# Nanobody variants against a Comamonadaceae Hpt domain protein

Target, an Hpt domain protein from Comamonadaceae: MSQTPQPIYLSIERAMEFIGDANGVLSLLKTLQQTLSDDLPRLQELLDKGEVYAANRILHQLKGFTPVFCVDSLVELVVQVEGMSKHAEASELRTAYAQLSPQLEALRQEVLDHLSRHSAA

Starting nanobody, numbered sequentially along the chain: DVQLVESGGGLVQAGGSLRLSCAASGFTFDHYFMYWGRQAPGKGREWVSGIFVPLNATAYASSVKGRFTISRDNAKNTLYLQMNNLKPEDTALYYCARKDITPDYEDYWGQGTQVTVSS

Folding the sequences together gives this model.
Amino acid sequence: MSQTPQPIYLSIERAMEFIGDANGVLSLLKTLQQTLSDDLPRLQELLDKGEVYAANRILHQLKGFTPVFCVDSLVELVVQVEGMSKHAEASELRTAYAQLSPQLEALRQEVLDHLSRHSAA
Amino acid sequence: DVQLVESGGGLVQAGGSLRLSCAASGFTFDHYFMYWGRQAPGKGREWVSGIFVPLNATAYASSVKGRFTISRDNAKNTLYLQMNNLKPEDTALYYCARKDITPDYEDYWGQGTQVTVSS
Repeated sequence: MSQTPQPIYLSIERAMEFIGDANGVLSLLKTLQQTLSDDLPRLQELLDKGEVYAANRILHQLKGFTPVFCVDSLVELVVQVEGMSKHAEASELRTAYAQLSPQLEALRQEVLDHLSRHSAA
Repeated sequence: DVQLVESGGGLVQAGGSLRLSCAASGFTFDHYFMYWGRQAPGKGREWVSGIFVPLNATAYASSVKGRFTISRDNAKNTLYLQMNNLKPEDTALYYCARKDITPDYEDYWGQGTQVTVSS
């Protein structure tokens, strides 16, 4: 009856290629969902306060896990923003992150939607 | 040079336990997906369990969940697999592996350690 939109940023195919086990992928997606839910608000707060070093540490973690779960376009943007966070002034970093943030929020929702379809008994 | 050296395999009766070790050199664990795989004779490789460092998370294949436990000791640069309640179908060459998380990655894996479970 209803159609579920195809994910734009989440790639289950890539995750399956890396992990090789469907239950393993679901387990990691549960952790990813919690991590995004915790870290995205914290990253925004750090940037609002100008805490560039602390923001870089969260961006570094994003750079570490997005290649497993995400399409190349999101991975490339994460790498770009993480790289900027090593040198940029806080205002410049906030501007760059404003382009990344909606995609990360969309990813978080896509992960939640996927888990809802596979965790509903 | 990246090296992964597995040890701890052997012959064990069904229901028994073994602990595998994977000593790593040439890198630290900070940025990698580390996992155990296995390959029975005449079969393809099967992923068993992994630690996904960026999420500080572990995952298990359904065939081993509840029986196997993966862990690591970063000070010793060593990955472990505790295998309990072993079954004959767990008989395989067990290898540890590193997968670089960036898009240009290559897998690195060791020579493996044989686990044989008698019925």

All structures and changes in binding below were computed predictions, not laboratory measurements.

## Step 1: A57K

With A57K, in the binder's CDR2, predicted affinity fell sharply. The alanine had rested against T31 on a target helix, whereas the lysine variant could not be placed reliably on the target. A long, charged side chain probably did not fit where a methyl group had sat. The starting design remained the baseline.

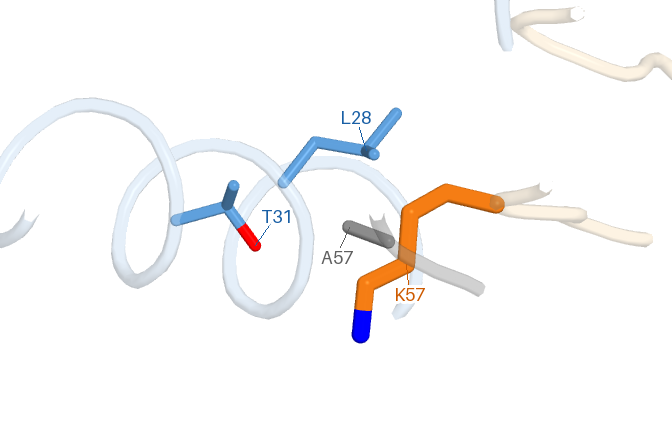
A57K near target L28 and T31, with the old side chain in gray, the new one in orange and target residues in blue. Only one of the repeated predictions is pictured each time, with dashes for its possible hydrogen bonds; the text counts only contacts that most of the models share.

## Step 2: L55I

The CDR2 swap L55I was predicted to be tolerated, with little change either way. Leucine had reached into a largely hydrophobic patch formed by target L32, T35, F65 and F69, of which isoleucine kept only T35. The binder shifted, losing some other contacts but bringing its F33 against target V68 and its Y35 against target F18. That rearrangement may have offset the losses. The swap was not kept.

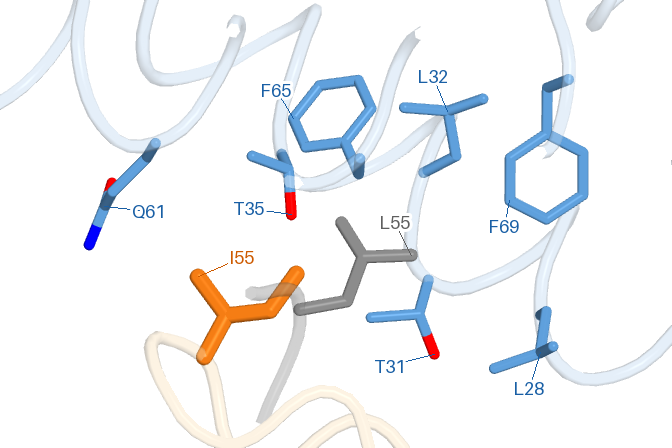
L55I among target L28, T31, L32, T35, Q61, F65 and F69.

## Step 3: P54A and A59V

Together, P54A and A59V in CDR2 left predicted affinity about level. Alanine 54 lay against target G64 and F65 as proline had, and its backbone formed a hydrogen bond to target Q61. Valine 59 retained the contacts with target G24 and L28. Both sites seemed to accept another compact, nonpolar residue, but the baseline stayed as it was.

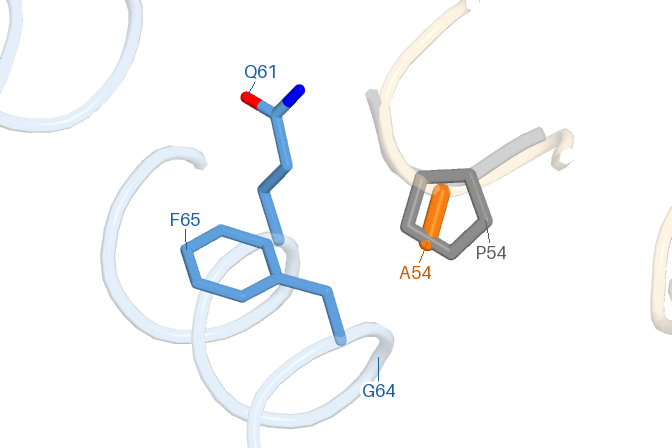
P54A beside target Q61, G64 and F65.

## Step 4: T58V

T58V performed about as well as the baseline in silico and was not carried forward. This CDR2 threonine had only grazed target S27 and L28, and valine just brushed S27. Exchanging a hydroxyl for a methyl group preserves the side chain's shape, so the result suggested that the hydroxyl contributed little at this edge of the interface.

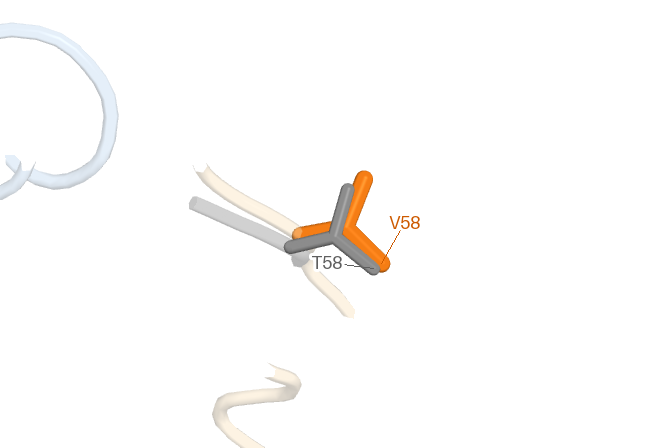
T58V, with no target residue close enough to be drawn.

## Step 5: F33Y and Y105F

The modelled interface improved with F33Y in CDR1 and Y105F in CDR3. Tyrosine 33 covered target F18 and I19, as phenylalanine had. Position 105, previously without a steady partner, now touched target F18, and so did binder I101, while framework residue W47 lost its contact with target I19. Fuller hydrophobic burial of target F18 was a plausible cause, although neither swap was tested alone. Both entered the baseline.

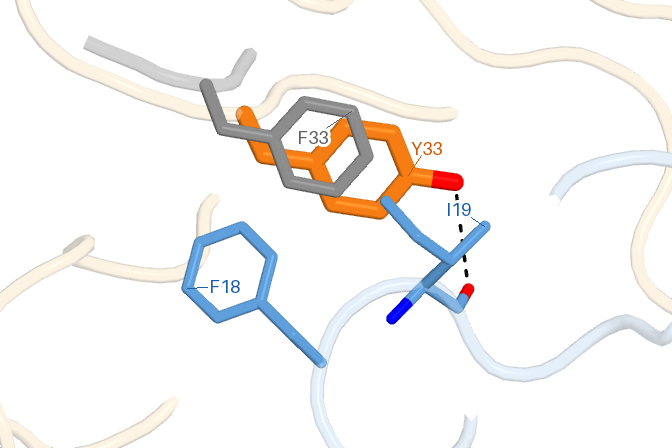
F33Y next to target F18 and I19.

## Step 6: T58I and F105I

A variant carrying T58I in CDR2 and F105I in CDR3 outperformed the baseline in silico and replaced it. Isoleucine 58 only skimmed target S27 and L28, and isoleucine 105 lacked the steady contact that phenylalanine had made with target F18. Elsewhere, binder L55 gained target T31 and binder A57 gained target L28, while the backbone of binder P54 lost a hydrogen bond to target Q61. CDR2 may have settled more closely, but the contacts of the swapped residues did not explain the gain.

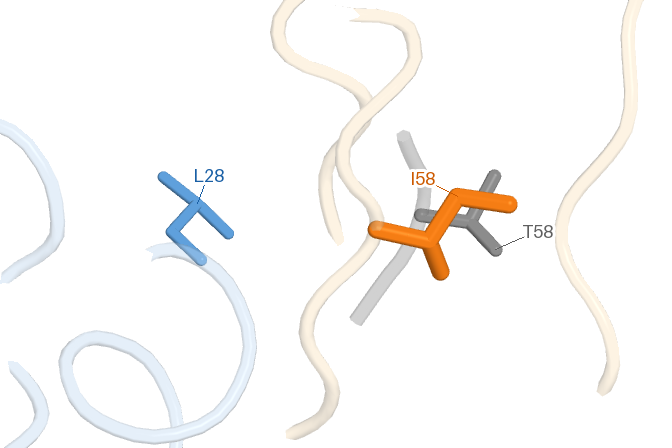
T58I near target L28.

## Step 7: L55F and I101V

Combining L55F in CDR2 with I101V in CDR3 was predicted to be severely damaging. Leucine 55 had nestled among target T31, L32, T35, F65 and F69, and isoleucine 101 had touched target F18 and P67. No dependable binding pose emerged for the variant. The phenyl ring may have been too bulky for its site, or valine too short for the other, and the pair did not separate these possibilities. Neither was kept.

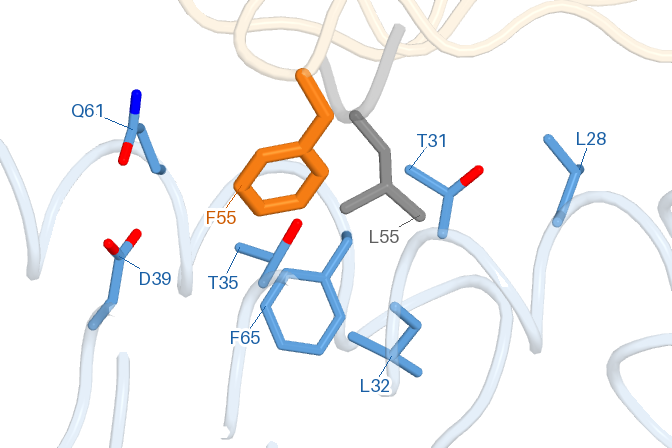
L55F with target L28, T31, L32, T35, D39, Q61 and F65.

## Step 8: D107E

Predicted affinity rose with D107E, which joined the baseline. Neither acidic residue at this CDR3 position made a steady target contact, so any effect was presumably indirect. In CDR1, binder D30 and H31 gained hydrogen bonds to target H60, with H31 also leaning against it as in the starting design. Meanwhile, CDR2 gave up contacts with target F18, L28 and T31. How a slightly longer side chain at 107 would cause this exchange was unclear.

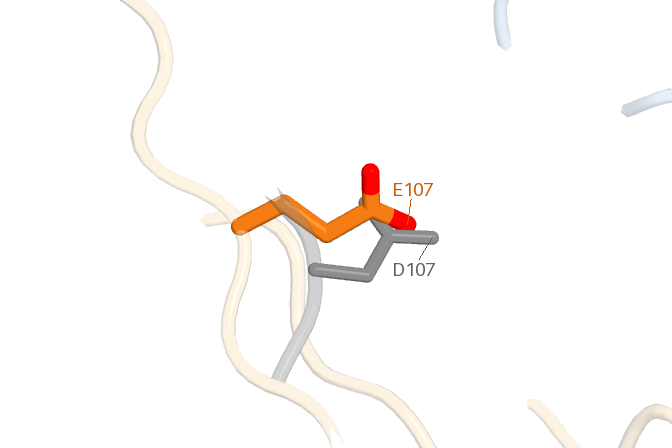
D107E, with no target residue near enough to appear.

## Step 9: A57R and A59T

The CDR2 swaps A57R and A59T were expected to give a far weaker binder and were dropped. The alanines had sat against target T31 and G24, respectively, and their replacements left the pose uncertain. Arginine at 57 echoed the lysine of step 1, again suggesting little room for a long, charged residue, although the polar threonine at 59 could also have contributed.

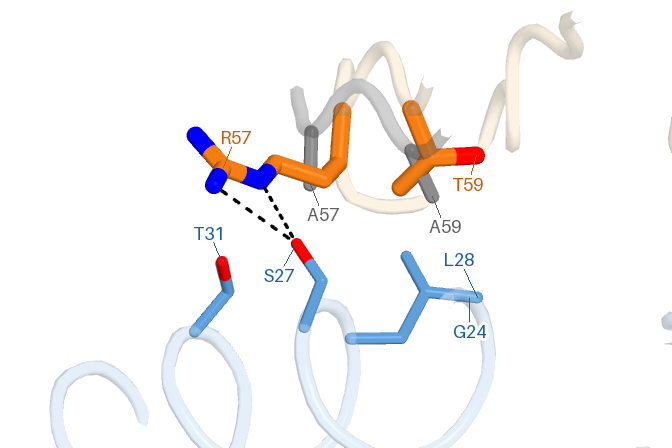
A57R and A59T facing target G24, S27, L28 and T31.

## Step 10: I105F

I105F, which returned phenylalanine to this CDR3 position, underperformed in silico. In the current baseline, isoleucine 105 did touch target F18, while phenylalanine found no steady partner. Binder D30 and H31 also lost their hold on target H60. This single swap favored isoleucine, which stayed. However, each residue had touched target F18 in one background and missed it in another, so that contact alone was an incomplete explanation.

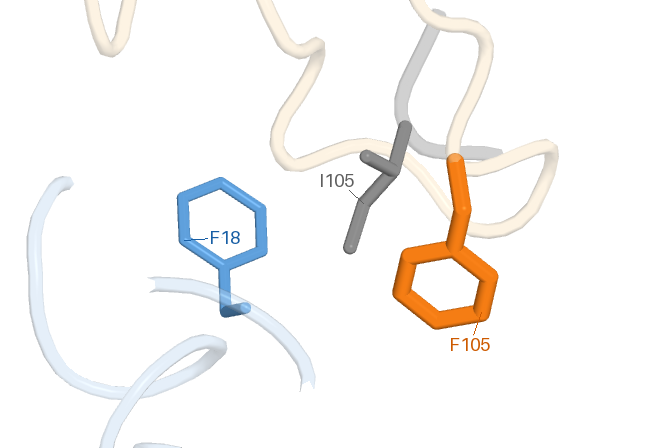
I105F alongside target F18.

## Step 11: H31D and Y33T

With H31D and Y33T in CDR1, the modelled interface deteriorated. Histidine 31 had hydrogen-bonded to the side chain and backbone of target H60 and lain against H60 and G64, while tyrosine 33 had covered target F18 and I19. Neither replacement held a steady contact. Hydrogen bonds from binder D30 to target H60 and from the binder's I58 backbone to target S27 also disappeared. The short, polar side chains probably could not cover the surfaces that the rings had, and the baseline was retained.

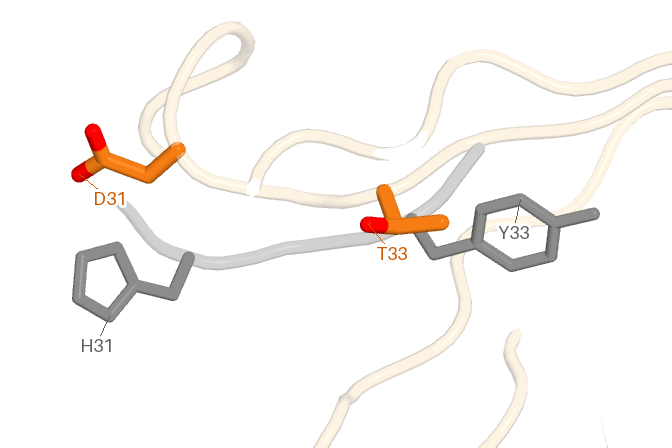
H31D and Y33T, with the old binder laid onto the new pose and no target residue close enough to be drawn.

## Step 12: P54M and I58H

Predicted affinity fell steeply when P54M and I58H were made in CDR2. Methionine 54 still touched target G64, but lost proline's contact with target F65 and its backbone hydrogen bond to target Q61. Histidine 58 merely brushed target S27 and L28, without the earlier backbone bond to S27. Binder L55 also slipped off target L32, and CDR1 lost contacts. Either swap could have disturbed the seating of the loop, and neither was adopted.

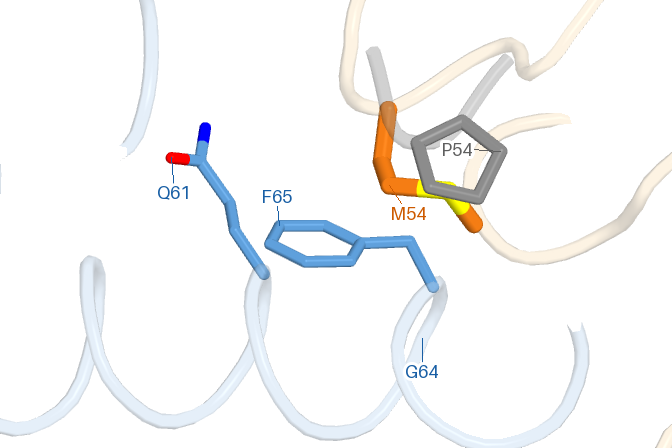
P54M beside target Q61, G64 and F65.

## Step 13: A59Q and K99M

A59Q in CDR2 and K99M in CDR3 were predicted to be highly damaging together. Alanine 59 had fitted against target G24, and lysine 99 had both lain along target F18 and hydrogen-bonded to its backbone. The variant had no trustworthy pose. Glutamine may have crowded the close approach that a glycine allows, and methionine's side chain cannot donate lysine's hydrogen bond. The share of each was unknown, and both were discarded.

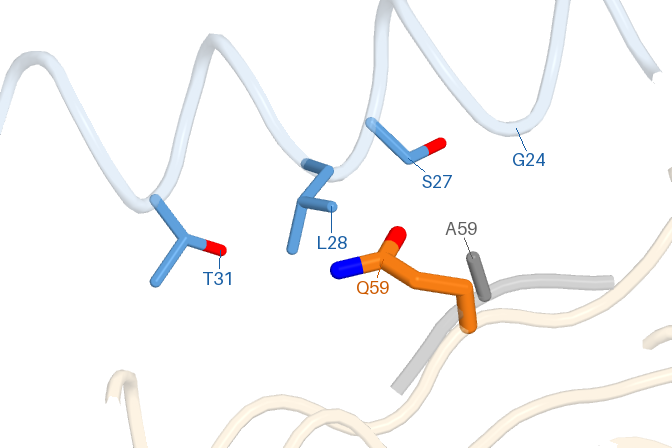
A59Q opposite target G24, S27, L28 and T31.

## Step 14: H31A and L55N

The pair H31A in CDR1 and L55N in CDR2 underperformed by a wide margin in silico. Alanine 31 kept none of histidine's contacts with target H60 and G64. Asparagine 55 touched target Q61 in place of L32, T35, F65 and F69, and neighboring binder P54 lost target F65. Both loops had thus given up contacts, and either loss could have mattered. The baseline did not change.

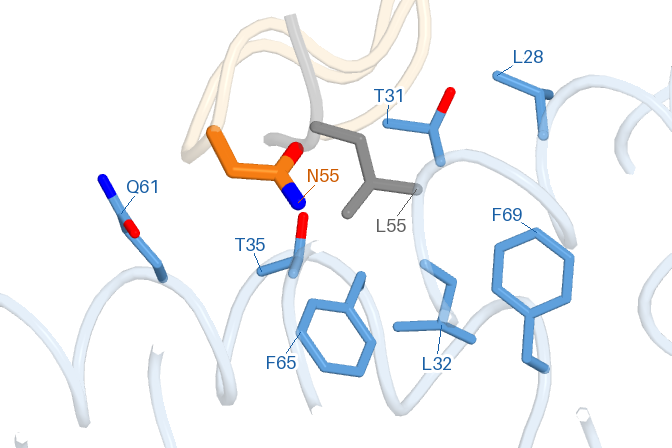
L55N among target L28, T31, L32, T35, Q61, F65 and F69.

## Step 15: L55S

On its own, L55S was expected to make a much weaker binder. Once serine replaced the CDR2 leucine that had met target L32, T35, F65 and F69, the complex could no longer be modelled with confidence. Since isoleucine had been tolerated in step 2, the likely requirement was aliphatic bulk, which a small, polar residue could not supply. Leucine stayed.

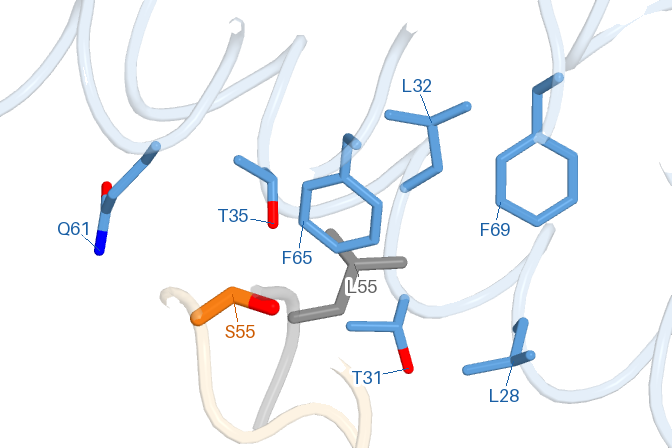
L55S with target L28, T31, L32, T35, Q61, F65 and F69.

## Step 16: H31D

The modelled interface deteriorated greatly with H31D alone, and the swap was rejected. Aspartate lost the CDR1 histidine's hydrogen bonds to target H60 and its contact with H60 and G64. Binder D30 also let go of target H60, perhaps because adjacent negative charges unsettled the loop. The decline was larger than in step 11, where Y33T accompanied the same swap, a difference that the contacts did not explain.

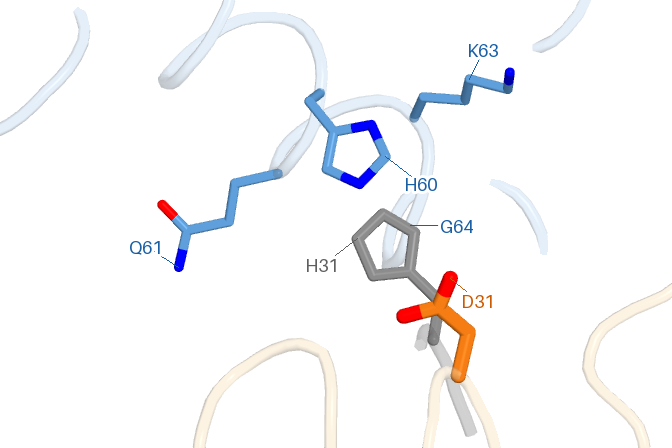
H31D near target H60, Q61, K63 and G64.

## Step 17: H31F and Y33L

H31F and Y33L in CDR1 were predicted to be advantageous, and both entered the baseline. Phenylalanine 31 lay against target H60 and G64 without histidine's hydrogen bonds, and leucine 33 kept the contacts with target F18 and I19. Binder A59 regained target L28, framework S62 hydrogen-bonded to target N23, and binder K99 bonded to the backbone of target E17. Binder D30 and I58 lost their bonds to target H60 and S27, as they had in step 16, so those bonds appeared dispensable. A ring at 31 seemed to matter more than hydrogen bonding, although the gain could not be assigned to either swap.

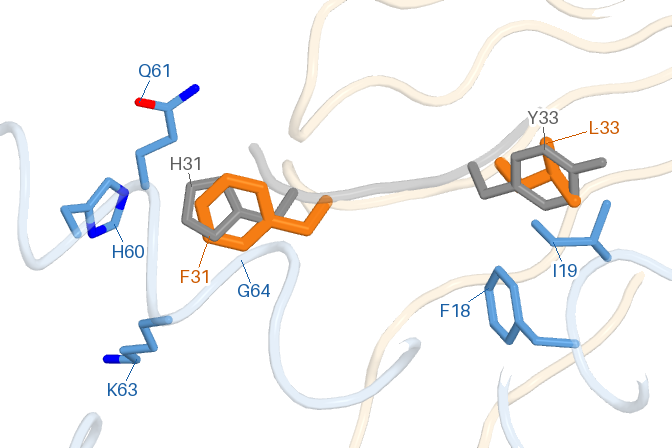
H31F and Y33L with target F18, I19, H60, Q61, K63 and G64.

## The resulting design: H31F, F33L, T58I, Y105I and D107E

The baseline after step 17 was the best design overall. It had a confidently modelled interface and was expected to be a far stronger binder than the starting nanobody.

Its sequence: DVQLVESGGGLVQAGGSLRLSCAASGFTFDFYLMYWGRQAPGKGREWVSGIFVPLNAIAYASSVKGRFTISRDNAKNTLYLQMNNLKPEDTALYYCARKDITPDIEEYWGQGTQVTVSS

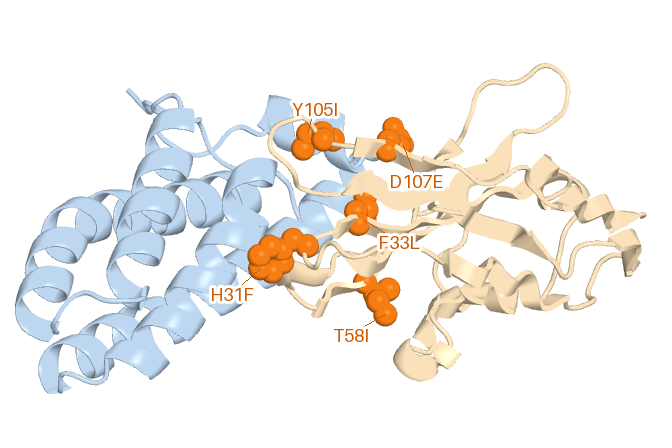
The whole final complex, with the target in pale blue, the binder in pale orange and side chains that differ from the start as orange spheres.

## What the predictions favored

The predictions favored a mostly hydrophobic interface centered on CDR2. Binder F52, which was never varied, contacted target F18, L28, F65, V68 and F69, while binder L55 occupied the adjoining patch at target L32, T35, F65 and F69. Position 55 suited a medium-sized aliphatic residue. Its neighbors did best when compact and nonpolar: proline or alanine at 54, alanine at 57, and alanine or valine at 59.

Around target F18 and I19, the preferred binder supplied a hydrophobic or aromatic residue at 33, framework W47, and isoleucines at 101 and 105, with K99 donating hydrogen bonds to the target backbone. Against target H60 and G64, the models favored a ring at binder position 31, either histidine or phenylalanine. Glutamate at binder position 107 was predicted to help without a steady target contact.

In the binder, the predictions argued most clearly against a long, positively charged residue at 57, serine at 55 and aspartate at 31. Phenylalanine or asparagine at 55, longer side chains at 54 or 59, and replacement of K99 or I101 also looked risky, although that evidence came only from paired swaps.